Client: A methionine lies among arginines and a lysine on the helical surface of my target, a DNA-binding protein from Candidatus Fermentithermobacillaceae bacterium.

The target sequence is MSYSPEKVHELSVLFDLYENMLAPRQKEVLDLKLHEDLSLMEISERLKISRQACEDALKRGERTLRKLEARIGLRKRISDEEDRASRLMERLSSMDSDNWREVRDMCLKILSPVLSGGDAEYGV

My starting nanobody is QVQLQESGGGLVQPGGSLRLSCAASGSISSFDSVGWYRQPPGKQREWVATILSSGSTVYADSVKGRFAISRDNAKNTVYLQMNDLKPEDTAVYYCNADTESSESWGQGTQVTVSS

Computed backbone of the complex, before any changes:
């Protein structure tokens, strides 16, 4: 019933990415749980459904969000892109007339997966 | 438990089209999701496409733009329209349905793309 702070954060990230793919009841219940921190009783009163229906919607919605990330990996792709951008910024910020060739080569290596991996395999 | 039966596989030339069907023994509207997977020769089974209970569809990058998943709730059937087929699409294609309590797989249908 109660979500840990880590679970709330994880599900909120996934929800922000995939919420429009959820069934309407799952979206409504998860939105209230994750963004308004309502209890099951408060959600059930707000939506005029049973507490069991709220719990079922939470469980199904969570399962769907995790399945979508396992298949699509959008959170992973965004995180990888942010990491790559950060590493490029770090290398470029340290560039000078003495090391520019080394920095260039490092940046090309950092970009290599982007240039070669446009069609990433989803092997699940 | 829902039983699934795939059909529509066959031999086709590169660039051709096939439409796969997955007929379910129970109401398809009760599924959280229905998906298509494929197992190429000598490789692990890989995800192809999914249709969610909301009606939303998602595709593996390798098939996006060429394949379309759809469903007909009245017929309890999910379809995979496969266009612009390539030799690398050769595989046994499986239908999978996921419910709250169980996961069901079909027996598979062979798709062979060969010149």
């Amino acid at each position: 019933m109660s979500y840990s702070p880590e679970k709330v954060h994880e599900l909120s990230v996934l929800f922000d990415l995939y919420e429009n793919m959820l069934a309407p009841r799952q979206k409504e219940v998860l939105d209230l749980k994750l963004h308004e921190d309502l209890s099951l009783m408060e959600i059930s009163e707000r939506l005029k459904i049973s507490r069991q229906a709220c719990e079922d919607a939470l469980k199904r919605g969570e399962r769907t969000l995790r399945k979508l990330e396992a298949r699509i990996g959008l959170r992973k792709r965004i995180s990888d892109e942010e990491d790559r951008a950060s590493r490029l910024m770090e290398r470029l910020s340290s560039m000078d007339s003495d090391n520019w060739r080394e920095v260039r080569d490092m940046c090309l290596k950092i970009l290599s997966p982007v240039l070669s991996g446009g069609d990433a395999e989803y092997g699940v | 438990q829902v039983q699934l039966q795939e059909s529509g596989g066959g031999l086709v030339q590169p660039g051709g089209s096939l439409r796969l069907s997955c007929a379910a023994s129970g109401s398809i509207s009760s599924f959280d999701s229905v998906g298509w997977y494929r197992q190429p020769p000598g490789k692990q089974r890989e995800w192809v496409a999914t249709i969610l209970s909301s009606g939303s569809t998602v595709y593996a990058d390798s098939v996006k733009g060429r394949f379309a998943i759809s469903r007909d709730n009245a017929k309890n059937t999910v379809y995979l329209q496969m266009n612009d087929l390539k030799p690398e699409d050769t595989a046994v294609y499986y239908c999978n349905a996921d419910t709250e309590s169980s996961e069901s797989w079909g027996q598979g249908t062979q798709v062979t793309v060969s010149s």

How do they meet?

Consultant: Every structure and effect here comes from a prediction, and none has been confirmed by experiment. Numbering runs sequentially along each chain, without an antibody scheme. The nanobody's CDR2 covers the target's Met21, Thr64, Leu68 and Ile72. Acidic residues in CDR1 and CDR3 pair with target Arg60, Arg63 and Lys67, while the framework meets Arg71 and Arg77. Each candidate is built on, and compared with, the incumbent, the best design so far.

Client: What does L52F/E100G do?

Consultant: It is a predicted gain and becomes the incumbent. In CDR2, Phe52 keeps leucine's contacts with target Thr64 and Leu68 but trades Met21 for Lys67. In CDR3, Gly100 gives up a salt bridge to target Arg60 but escapes the like charge of target Asp56. Either replacement could be responsible.

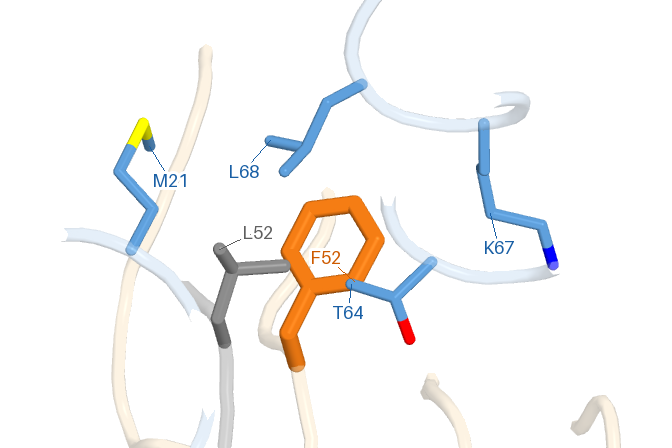
L52F beside target Met21, Thr64, Lys67 and Leu68, with the old side chain gray, the new one orange and target residues blue. These views use one predicted model apiece and draw its polar contacts as dashes; the description keeps to bonds found in a majority of the models.

Client: How about F52D/S56D, both in CDR2?

Consultant: The model makes it much less likely to bind, and finds no reliable pose. Phe52 rests on target Leu68 and Ser56 on Met21, so two carboxylates probably suit this greasy patch poorly.

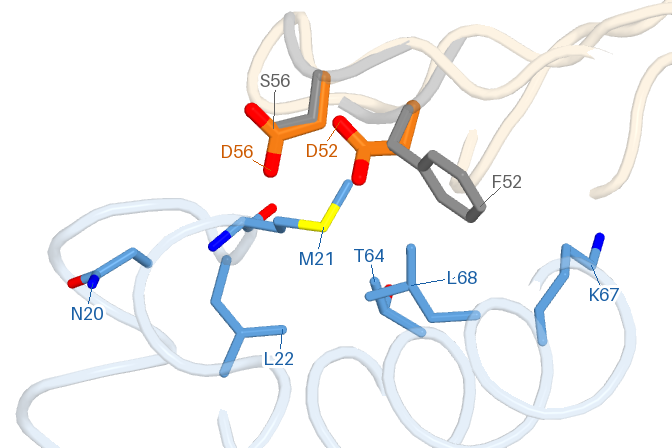
F52D/S56D overlaid on the incumbent's pose, near target Met21 and Leu68.

Client: And S33L in CDR1?

Consultant: A large predicted loss, with the placement uncertain. Serine hydrogen-bonds to target Lys67; leucine cannot, and its bulk may also crowd the helix.

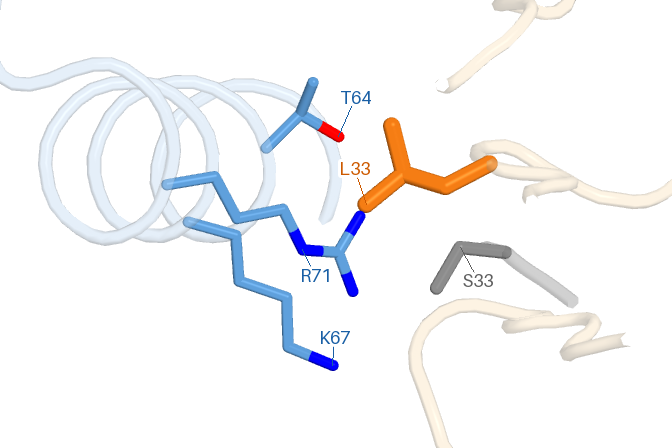
S33L with target Thr64, Lys67 and Arg71.

Client: What happens with G100V?

Consultant: Binding is less likely, by the model, and no dependable pose emerges. Gly100 only grazes target Arg63, so its value may lie in a flexibility or compactness that branched valine lacks.

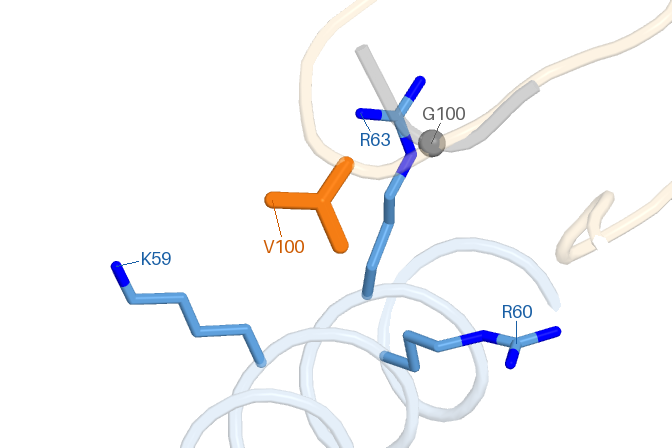
G100V near target Lys59, Arg60 and Arg63.

Client: What about D98E/G100W in CDR3?

Consultant: That is a predicted loss. Glu98 retains aspartate's salt bridges to target Arg63 and Lys67, Trp100 leans on Arg60, and the nanobody's Thr99 adds a backbone hydrogen bond to Arg63. These contacts do not explain the decline.

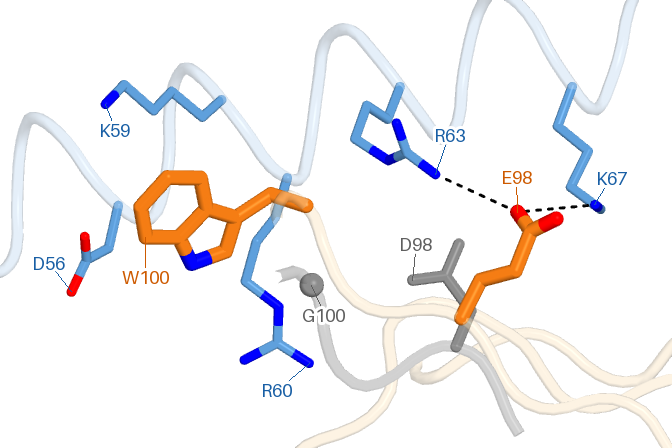
D98E/G100W with target Arg60, Arg63 and Lys67.

Client: Does T50H in CDR2 matter?

Consultant: The prediction is essentially unchanged. Histidine reaches target Lys67 where threonine has no consistent partner, but the contact brings no evident benefit, and Thr50 stays.

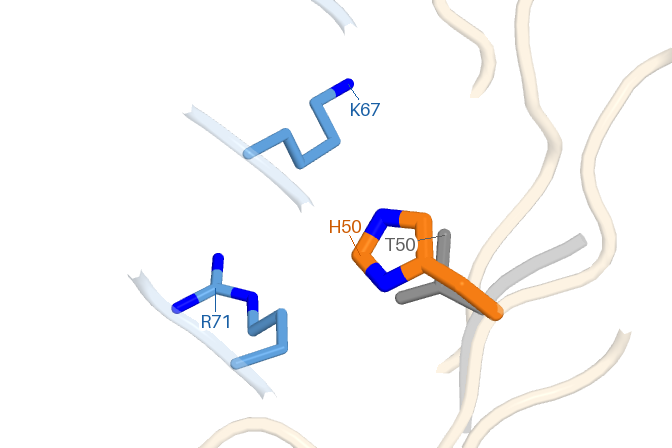
T50H beside target Lys67 and Arg71.

Client: And S53G/S56A in the same loop?

Consultant: It comes out level in the model and is not kept. Neither serine nor glycine at 53 engages the target steadily. Alanine at 56 sits against target Met21 as serine does, suggesting the hydroxyl is dispensable.

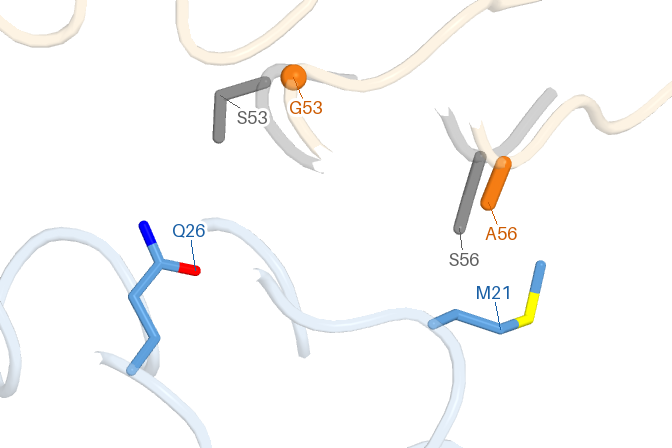
S53G/S56A near target Met21 and Gln26.

Client: What does D32S do in CDR1?

Consultant: It is far less likely to bind, by the model. Asp32 both lies against target Arg60 and forms a salt bridge with it. Serine is small and uncharged, and leaves the pose unresolved.

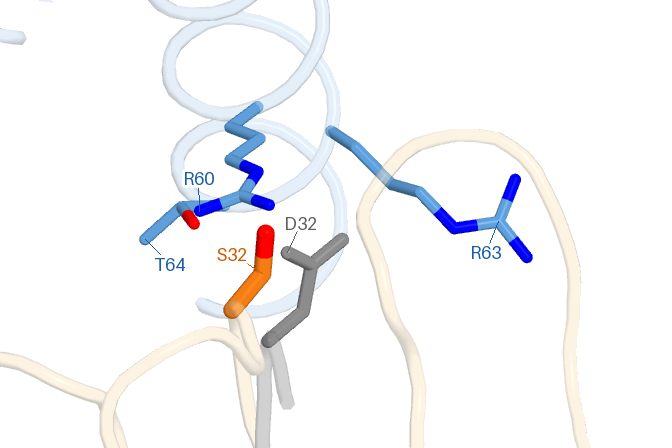
D32S with target Arg60, Arg63 and Thr64.

Client: How does F52Y/S56E fare?

Consultant: The predicted loss is large, with no trustworthy pose. It adds a hydroxyl to the ring touching target Leu68 and a charge beside Met21. Either could be costly to bury.

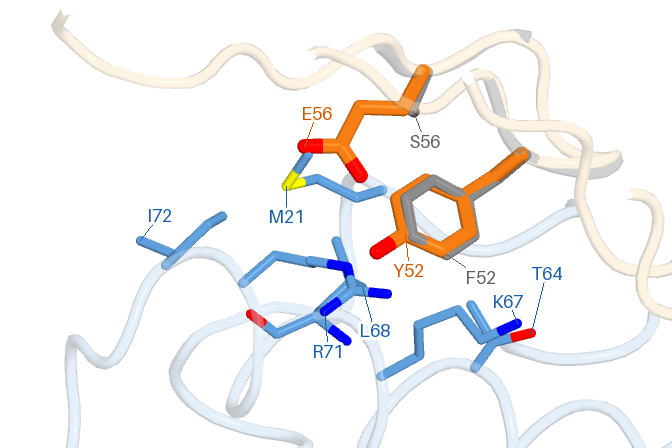
F52Y/S56E overlaid on the incumbent's pose, near target Met21 and Leu68.

Client: What about D32L?

Consultant: The model sees little difference, so Asp32 stays. Leucine gives up the salt bridge but lies along target Arg60 and Arg63. Packing against their long side chains can apparently substitute for charge pairing, whereas serine offers too little of either.

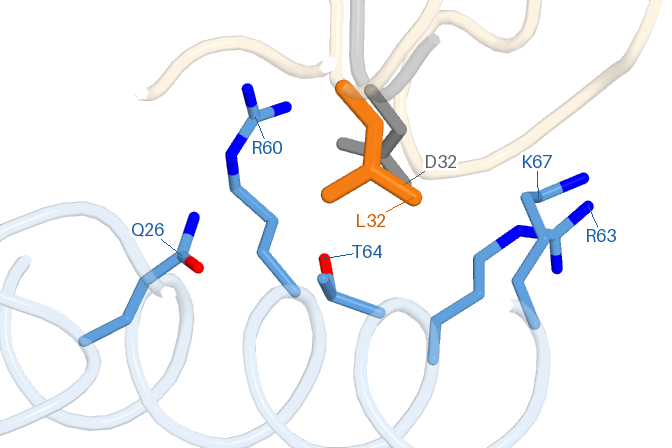
D32L beside target Arg60 and Arg63.

Client: And T57I/T99D?

Consultant: This candidate is more likely to bind, by the model, and takes over as incumbent. Neither threonine has a steady partner, nor does Ile57 in CDR2, while Asp99 in CDR3 just brushes target Arg60. Extra negative charge near a basic surface may help, but the replacements are not separated.

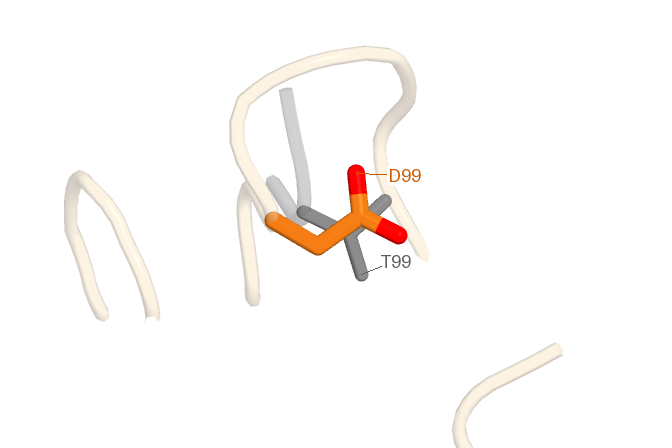
T99D, with no target residue close enough to be drawn.

Client: What comes of S56V/D98L?

Consultant: A steep predicted loss, without a credible pose. Leu98 cannot make aspartate's salt bridges to target Arg63 and Lys67, a plausible cause, although valine might also crowd target Met21.

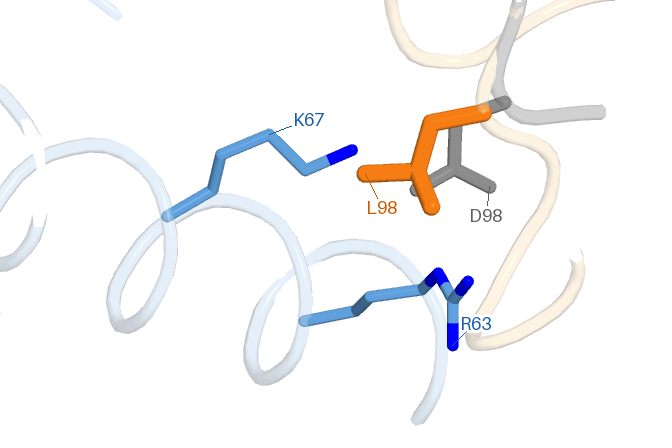
D98L overlaid on the incumbent's pose, near target Arg63 and Lys67.

Client: How about T50V/F52L?

Consultant: The predicted result is a tie, and the incumbent stands. Val50 presses on target Arg71, which threonine only skims. Leu52 keeps Leu68 but releases Thr64 and Lys67, and the nanobody's Ser33 loses its hydrogen bond to Lys67. These changes may cancel.

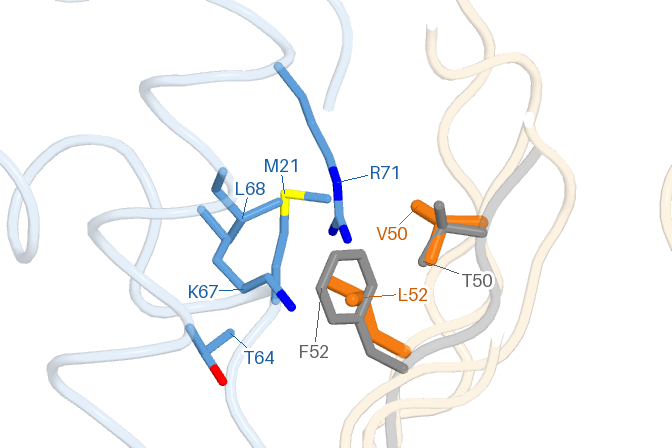
T50V/F52L with target Thr64, Lys67, Leu68 and Arg71.

Client: And D32K/F52L?

Consultant: Binding becomes much less likely in the model, and no pose is convincing. Since Leu52 is tolerated alongside Val50, suspicion falls on Lys32, which turns the attraction to target Arg60 into a likely repulsion.

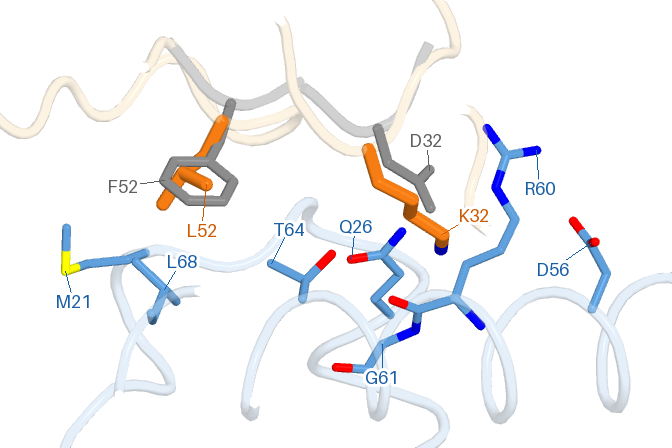
D32K/F52L overlaid on the incumbent's pose, near target Arg60 and Leu68.

Client: What does S53R/G100T give?

Consultant: It gives a large predicted loss. Arg53 contacts target Ala23 more fully than serine but brings positive charge near Arg60, and Thr100, like glycine, makes only glancing contacts. The nanobody's Asp99 gains a salt bridge to Arg60, yet its Ser30 loses a backbone hydrogen bond there and its Glu103 parts from Lys67. Repulsion and a disturbed CDR3 may both contribute.

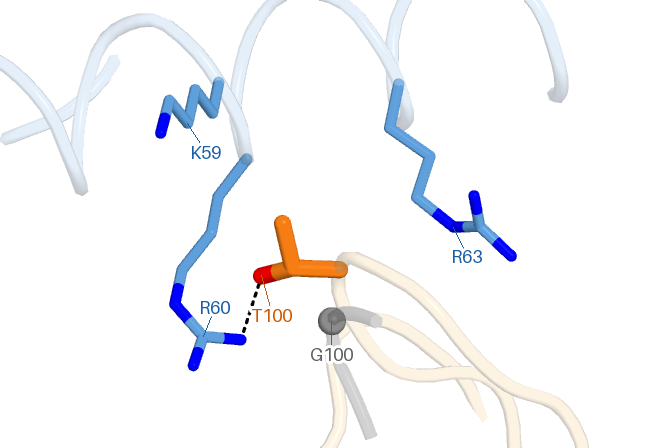
G100T near target Lys59, Arg60 and Arg63.

Client: What about F52Y/S53V?

Consultant: By the model it is far less likely to bind, with no settled pose. Both tyrosine candidates fare badly, which suggests a hydroxyl is unwelcome near target Leu68, though Val53, replacing a serine that skims Ala23, could share the blame.

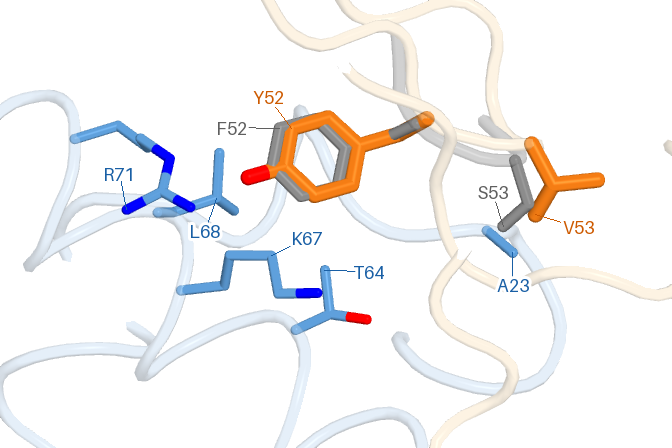
F52Y/S53V overlaid on the incumbent's pose, near target Ala23 and Leu68.

Client: And S30A/E103D, in CDR1 and CDR3?

Consultant: The prediction hardly moves, so neither is kept. Ala30 loses the backbone hydrogen bond to target Arg60, while Asp103 bridges to Arg63 as well as Lys67. Elsewhere the nanobody's Ser101 gains a backbone hydrogen bond to Arg63, but its Ser33 and Phe52 let go of Lys67. It looks like an even exchange.

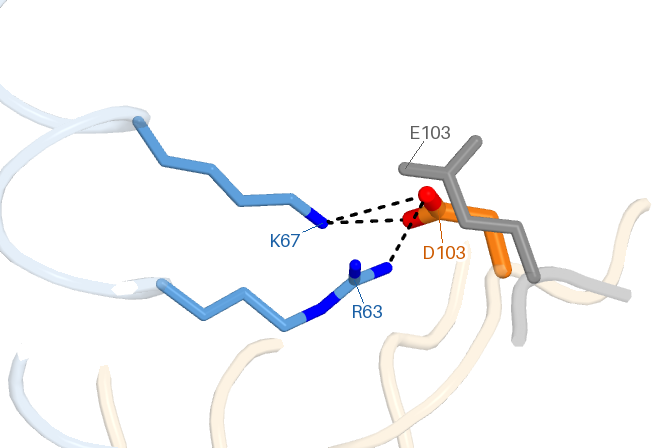
E103D with target Arg63 and Lys67.

Client: What does F52L do alone?

Consultant: It brings a predicted gain and becomes the incumbent. Leucine trades target Thr64 and Lys67 for Met21 while keeping Leu68. The nanobody's Val58 also reaches Met21 and its Asp61 regains a salt bridge to Arg77, although its Ser33 loses the Lys67 hydrogen bond. Leucine seems to seat CDR2 better. That suggests E100G drove the earlier L52F/E100G gain, though the background has since changed.

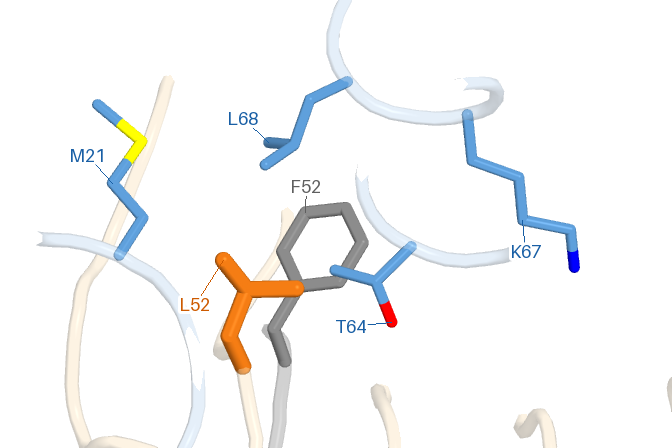
F52L beside target Met21, Thr64, Lys67 and Leu68.

Client: How does V58Y/G100K fare?

Consultant: The model predicts a heavy loss and cannot place it confidently. Val58 fits against target Met21 and Ile72, where tyrosine may be too large, and Lys100 puts positive charge where glycine grazes Arg60 and Arg63. Either could be the cause.

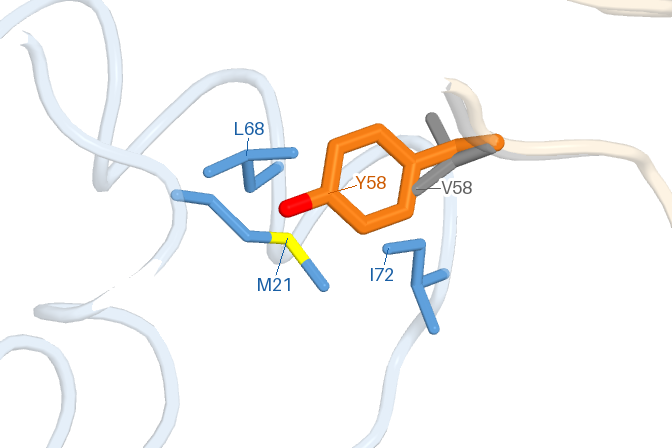
V58Y overlaid on the incumbent's pose, near target Met21, Leu68 and Ile72.

Client: Which design is best overall?

Consultant: The one carrying T57I/T99D/E100G, with the original Leu52 restored. By the model it is much more likely to bind than the start, and its interface is predicted with moderate confidence.

Its sequence is QVQLQESGGGLVQPGGSLRLSCAASGSISSFDSVGWYRQPPGKQREWVATILSSGSIVYADSVKGRFAISRDNAKNTVYLQMNDLKPEDTAVYYCNADDGSSESWGQGTQVTVSS

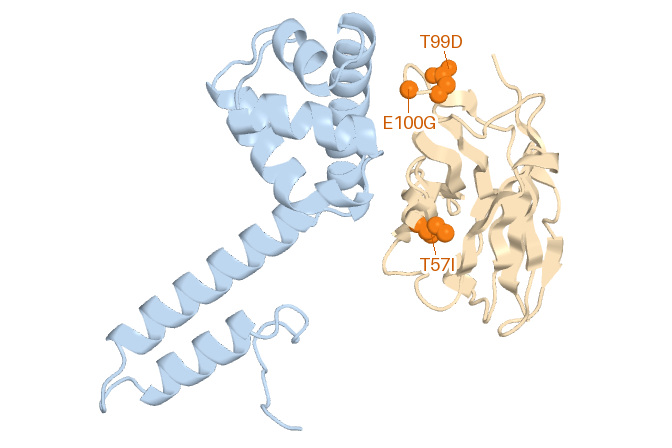
The whole final complex, with the target pale blue, the nanobody pale orange and side chains that differ from the start as orange spheres.

Client: What does this target want from a binder?

Consultant: The predictions favor compact side chains over its Met21, Leu68 and Ile72: leucine at 52, valine at 58, and serine or alanine at 56, with the nanobody's Ser54 hydrogen-bonding to the Met21 backbone. For target Arg60, Arg63 and Lys67 they favor acids at 32, 98, 99 and 103, though leucine also serves at 32. Framework Tyr37 and Trp47 meet target Arg71, and Asp61 pairs with Arg77; those positions are untested.

They also favor keeping serine at 33 and glycine at 100, and avoiding serine at 32. On evidence from paired replacements, they disfavor acids at 52 and 56, tyrosine at 52 or 58, removal of the acid at 98, and positive charge facing the target's arginines.